Scientist: How can a nanobody grip a surface that mixes greasy side chains with acidic ones and exposed backbone? The target is 6-carboxy-5,6,7,8-tetrahydropterin synthase from Spirochaetaceae.

Target sequence: MINSASEVYMYFLKVESEFSAALYLSNCDDSYKGMHGHDFDVIVTLYSKELKDGMVYDYTQIKSSLNELAQSLDLVLLNDKPPFSELNPTVESIAKYFYDNLIEELEDLPIYEVEVIQTKGLSASFRPNV

Starting nanobody: EVQLVESGGGLVQAGGSLRLSCAASGSISSRYTMGWYRQAPGKQRVVVASIQSDGTTNYSNSVKGRFTISRDNAKNTVYLQMNSLKPEDTAVYYCWLLFGRRNFYWGQGTQVTVSS

The predicted pose of the binder on its target:
Amino acid sequence: MINSASEVYMYFLKVESEFSAALYLSNCDDSYKGMHGHDFDVIVTLYSKELKDGMVYDYTQIKSSLNELAQSLDLVLLNDKPPFSELNPTVESIAKYFYDNLIEELEDLPIYEVEVIQTKGLSASFRPNV
Amino acid sequence: EVQLVESGGGLVQAGGSLRLSCAASGSISSRYTMGWYRQAPGKQRVVVASIQSDGTTNYSNSVKGRFTISRDNAKNTVYLQMNSLKPEDTAVYYCWLLFGRRNFYWGQGTQVTVSS
Repeated sequence: MINSASEVYMYFLKVESEFSAALYLSNCDDSYKGMHGHDFDVIVTLYSKELKDGMVYDYTQIKSSLNELAQSLDLVLLNDKPPFSELNPTVESIAKYFYDNLIEELEDLPIYEVEVIQTKGLSASFRPNV
Repeated sequence: EVQLVESGGGLVQAGGSLRLSCAASGSISSRYTMGWYRQAPGKQRVVVASIQSDGTTNYSNSVKGRFTISRDNAKNTVYLQMNSLKPEDTAVYYCWLLFGRRNFYWGQGTQVTVSS
């Protein structure tokens, strides 16, 4: 069966970055409406059935782009930057933000998942193919 | 360890001006962001203005054109020049500082009262 033959191995590559930012949430419980500072970790997982030069994606390109994007949010009040001037800067929306900017910058970027972690025990993921 | 000392609040007539200052003391990095938020009695906290290390400023719509934020990096001090004050600007004004992981600081607040 073609489906049985297509159950071959898949490679996954994880790259990480971090930033620290202030934010507030609108139209939420009172405990979230005040301005808070948070440390964020961002994990991007790429995937491919095949390797190019032994890699899922060029390590230098993805690491550099992820780090530059994270740095652009570092020490920022997120609510001042689009789209967060119109959209609450939640871990969910920040994950989507990273996805959107990375696929716009890097050609043929095979993102499986973008995960954003805020403080122990709170994280969200964006998966474009689920 | 890091402390923010706010000053410059007070009572002023509508149309008047005040200048708030916030000095950060202690060991901080050279790259930091400072700003102001305010809270009026019985109201929610609202952002006023911020200034980044590169001089980038942001203002809430309610204060654009009337308030100016500036910084003196040698003194680790941020200023808020408040012109054309309105009774609606009456609030406690809080300074804030952000300079890396786990380094978020808030001042004790300074009262600004604008009489009509």

Colleague: All the structures and binding outcomes here are computed, not measured. Numbering runs sequentially along each chain, without an antibody scheme. Initially, the binder's CDR1 meets target Asp74 and Leu75, its framework covers Tyr24, Met35 and Leu77, and CDR3 lies against the strands bearing Ser20 and Asp39.

Scientist: What does the first step, W96V+R102H+F104Y, do?

Colleague: Predicted affinity decreases sharply, and no reliable pose emerges. In the starting CDR3, Trp96 rests on target Met35, Arg102 hydrogen-bonds to Asp39 through its backbone, and Phe104 lies against Gly37. Shrinking the tryptophan may uncover the methionine, but the mutations cannot be judged separately.

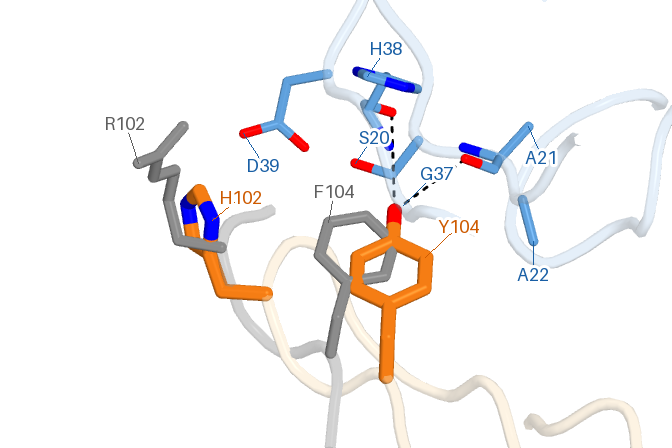
F104Y and R102H near target Gly37, His38 and Asp39, with old side chains gray, new ones orange and target residues blue. These views use one predicted model apiece and draw its polar contacts as dashes; some don't hold up in repeat predictions, and the text doesn't count them.

Scientist: And R101M?

Colleague: It decreases predicted affinity and leaves the pose uncertain. Binder Arg101 forms salt bridges with target Glu18 and Asp41, plus a backbone hydrogen bond to Ser20. Methionine probably suffers by keeping a long side chain near those acids without the charge to pair with them.

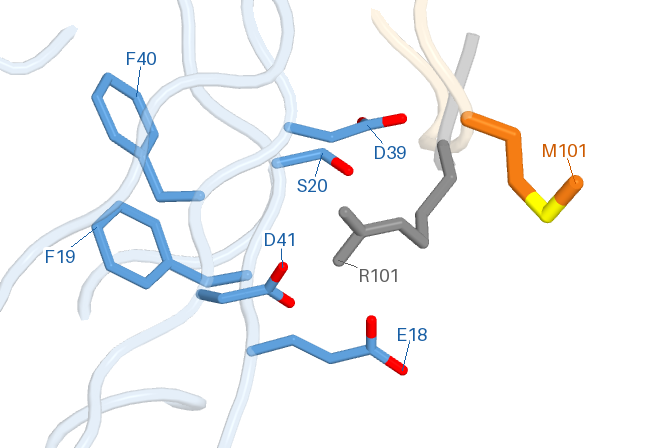
R101M beside target Glu18, Ser20, Asp39 and Asp41.

Scientist: What about T33I+Q52L+W96F?

Colleague: There is a large decrease in predicted affinity, with no dependable pose. Binder Thr33 hydrogen-bonds to the backbone of target Leu75, which isoleucine's side chain cannot do. Gln52 only grazes Leu75 and Val76, while Trp96 covers Met35. Any of the substitutions could contribute.

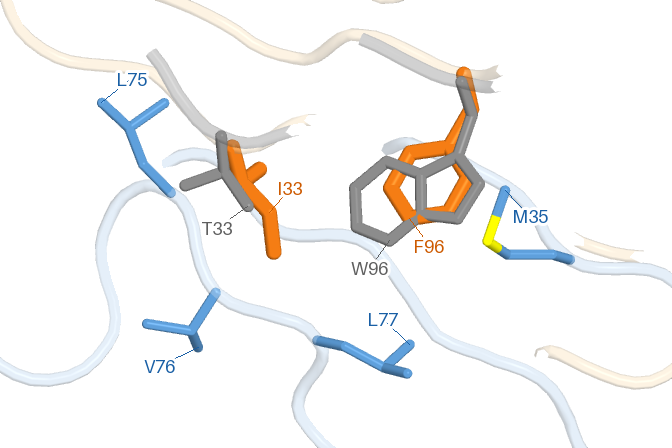
T33I and W96F with target Met35, Leu75, Val76 and Leu77.

Scientist: How does L98K+R101K+F104Y fare?

Colleague: Predicted affinity again decreases steeply, and the placement is unresolved. Lysine preserves the charge at binder position 101, but at 98 it replaces a leucine nestled against target Ser20, Ala21 and Leu75. Burying a charge there could be costly, though this step doesn't isolate it.

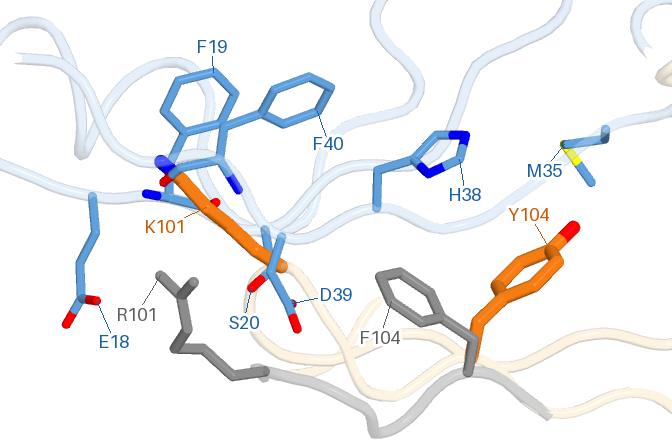
F104Y and R101K laid onto the earlier pose, near target Glu18, Ser20, Met35 and Asp39.

Scientist: What happens with S50T+F99L+R101G?

Colleague: Predicted affinity increases, and this replaces the starting design as the current lead. In CDR2, Ser50 hardly reaches target Asp80, whereas Thr50 hydrogen-bonds to it and leans on Leu77. Binder position 99 still just brushes Leu75. Gly101 gives up the salt bridges but keeps the backbone bond to Ser20. Those bridges are thus dispensable in this combination, although no single mutation can take the credit.

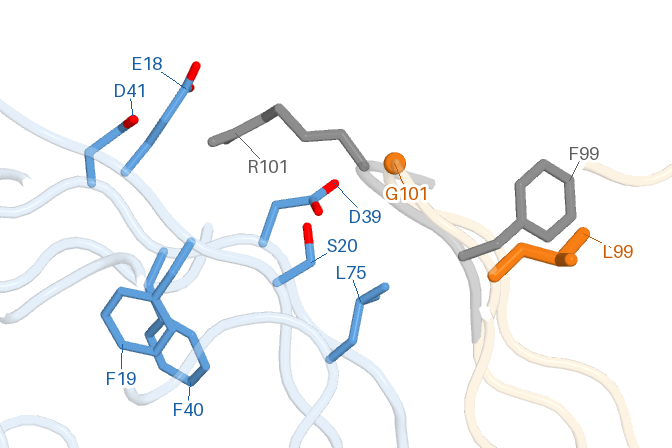
R101G and F99L with target Glu18, Ser20, Asp41 and Leu75.

Scientist: On that background, what does N58L do?

Colleague: Predicted affinity decreases. Leucine in CDR2 touches target Asp80 as asparagine does, but binder Gln44, Val47 and Thr50 lose their hold on Lys33, Met35 and Leu77, respectively. A purely aliphatic group may be a poor neighbor for the carboxylate.

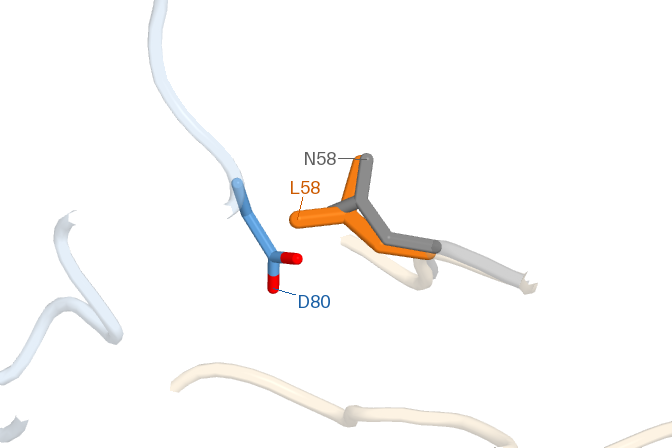
N58L next to target Asp80.

Scientist: And T33I+L99V+F104L?

Colleague: That brings a large decrease in predicted affinity. Binder Ile33 presses on target Leu75 and Val76 but forfeits the backbone hydrogen bond. Leu104 misses Ala22, which Phe104 reaches, and Val99 stays peripheral. Packing on Met35 and Leu77 also thins, so several losses may add up.

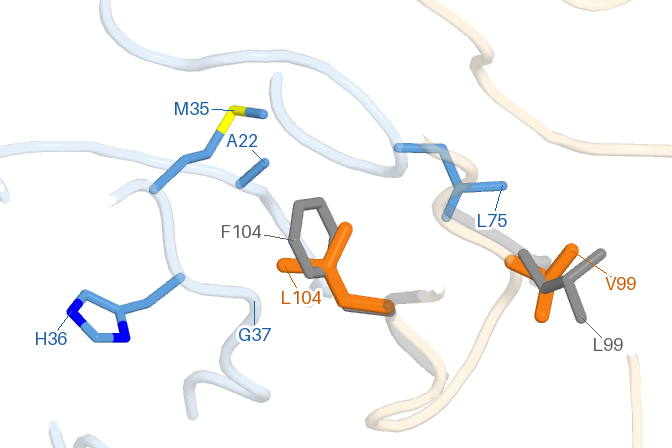
F104L and L99V with target Ala22, Met35, His36, Gly37 and Leu75.

Scientist: What about N58Y?

Colleague: Predicted affinity increases, making this the current lead. Binder Tyr58 still lies against target Asp80, while the Gln44 contact with Lys33 and the Thr50 contact with Leu77 disappear. The contacts don't explain the gain. Perhaps a broad ring with a polar tip suits this charged area better than asparagine or leucine.

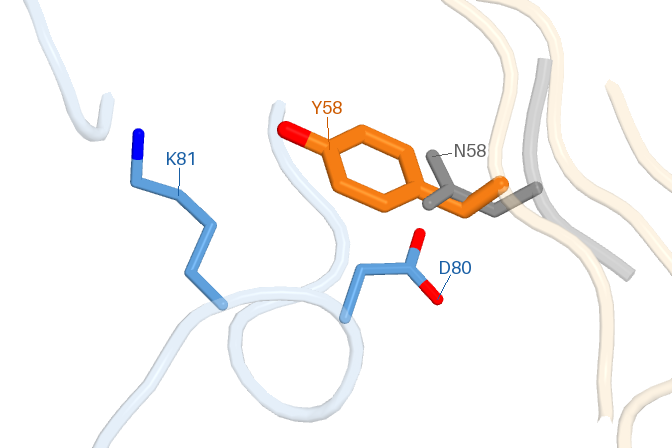
N58Y beside target Asp80 and Lys81.

Scientist: How does Y32S+T50N+F104L compare?

Colleague: It decreases predicted affinity. Binder position 32 only skims target Leu75 either way, and Asn50 retains the hydrogen bond to Asp80. Leu104 again falls short of Ala22, suggesting that the ring's reach matters, but the other mutations cloud that reading.

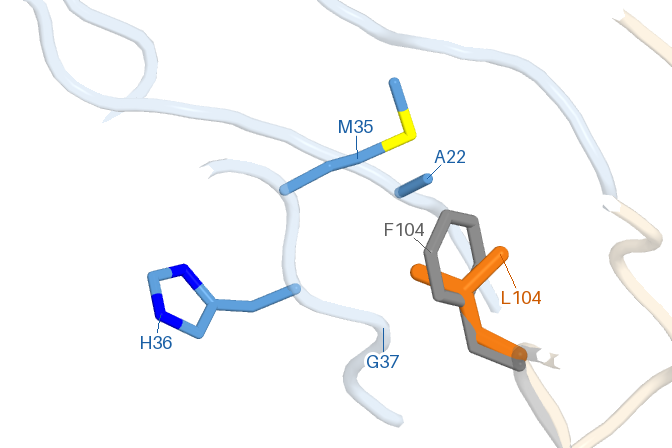
F104L against target Ala22, Met35, His36 and Gly37.

Scientist: What comes of L98F?

Colleague: An increase in predicted affinity, so it joins the current lead. Binder Leu98 touches target Ala21, Ala22 and Leu75; phenylalanine keeps these and adds Ser20 and Gly37. Such small target residues plausibly leave room for a flat ring. Meanwhile, binder Tyr37 gains contact with Met35 as Trp106 loses it.

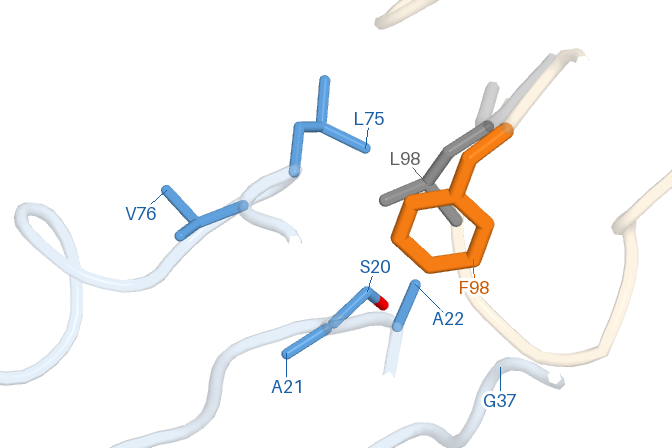
L98F among target Ser20, Ala21, Ala22, Gly37 and Leu75.

Scientist: And T33D+Y58L+G101A?

Colleague: Predicted affinity decreases greatly, without a trustworthy pose. In the current lead, Thr33 bonds to the backbone of target Leu75, Tyr58 spans Asp80 and Lys81, and Gly101's backbone hydrogen-bonds to Ser20, His38 and Asp39. All are altered together, so the cause is unclear.

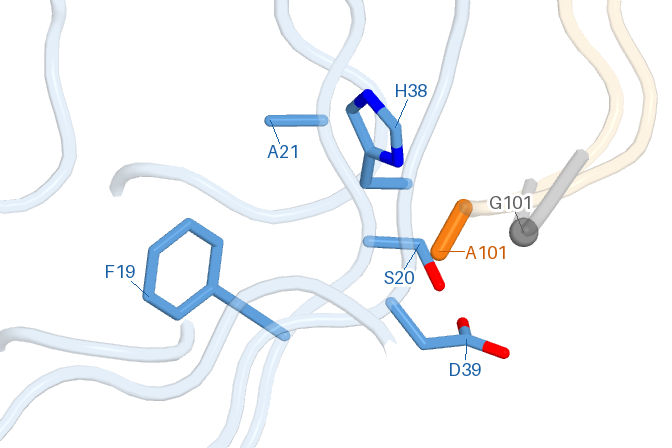
G101A laid onto the earlier pose, near target Ser20, His38 and Asp39.

Scientist: What does Y32W+G100P+G101F give?

Colleague: A marked decrease in predicted affinity. Binder Trp32 remains marginal, while Pro100 settles against target Leu75 and Arg102 against His38. Phe101, however, only grazes Ser20 and Asp39, and glycine's backbone bonds are gone. Replacing both glycines may keep the loop from fitting the strands.

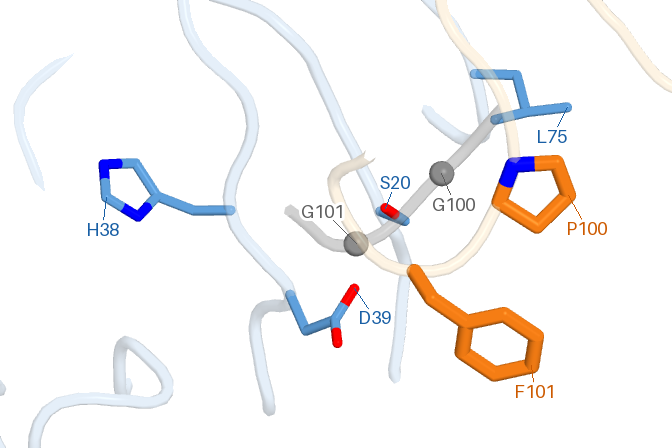
G101F and G100P with target Ser20, His38, Asp39 and Leu75.

Scientist: How about F98D?

Colleague: Predicted affinity decreases drastically, and no convincing pose remains. The binder loses the ring stretching from target Ser20 to Leu75. Aspartate is short and costly to strip of water, which probably makes it a poor fit for this largely nonpolar patch.

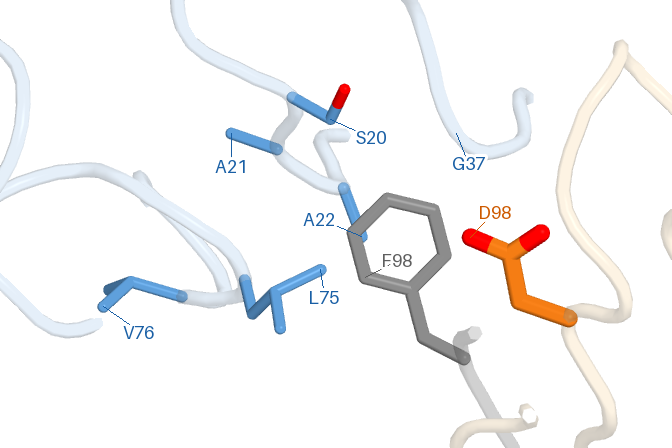
F98D with target Ser20, Ala21, Ala22, Gly37 and Leu75.

Scientist: And G101Y?

Colleague: Here the decrease in predicted affinity is large. Binder Tyr101 rests on target Asp39 but loses the backbone bonds to Ser20, His38 and Asp39. Since arginine keeps the Ser20 bond in the starting design, a side chain is possible here, but glycine seems to allow a closer backbone fit than a ring does.

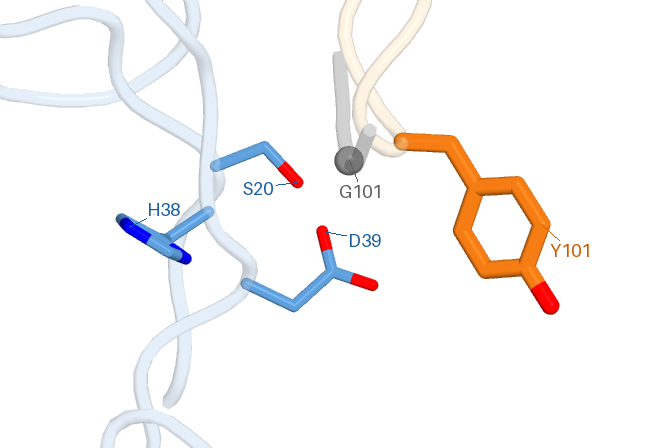
G101Y near target Ser20, His38 and Asp39.

Scientist: What does T50N do alone?

Colleague: It decreases predicted affinity, even though the hydrogen bond to target Asp80 survives. Binder Tyr37 gains contacts with Leu77 and Asp80, but Val47 leaves Tyr24 and Leu77, and Trp96 leaves Met35. Threonine's compact, branched shape may better preserve the surrounding hydrophobic packing.

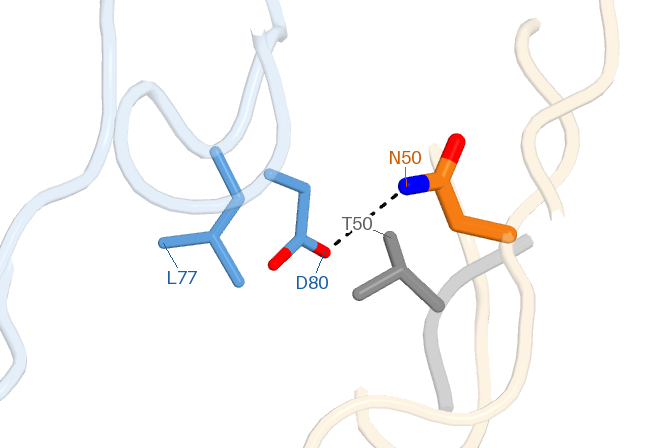
T50N beside target Leu77 and Asp80.

Scientist: Which design comes out best overall?

Colleague: The one carrying S50T+N58Y+L98F+F99L+R101G. Its predicted affinity increases greatly over the start, and its interface is modelled with confidence.

Final nanobody: EVQLVESGGGLVQAGGSLRLSCAASGSISSRYTMGWYRQAPGKQRVVVATIQSDGTTYYSNSVKGRFTISRDNAKNTVYLQMNSLKPEDTAVYYCWLFLGGRNFYWGQGTQVTVSS

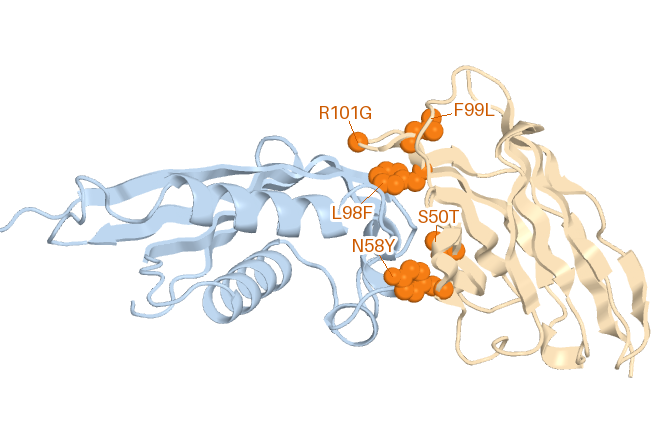
The whole final complex, with the target pale blue, the binder pale orange and side chains that differ from the start as orange spheres.

Scientist: So what does this target want from a binder?

Colleague: The predictions favor an aromatic ring at binder position 98, over target Ala21, Ala22 and Gly37, and glycine at 101, with its backbone bonded to the strands. Around target Asp80, they favor a compact hydrogen-bonding threonine at 50 and tyrosine at 58.

The best design also retains Tyr37, Val47, Trp96 and Phe104 around target Met35, Arg31 paired with Asp74, and Thr33 bonded to the Leu75 backbone, though none is tested alone. The predictions argue against charge at binder position 98, especially aspartate, rings or methionine at 101, leucine at 58 and asparagine at 50.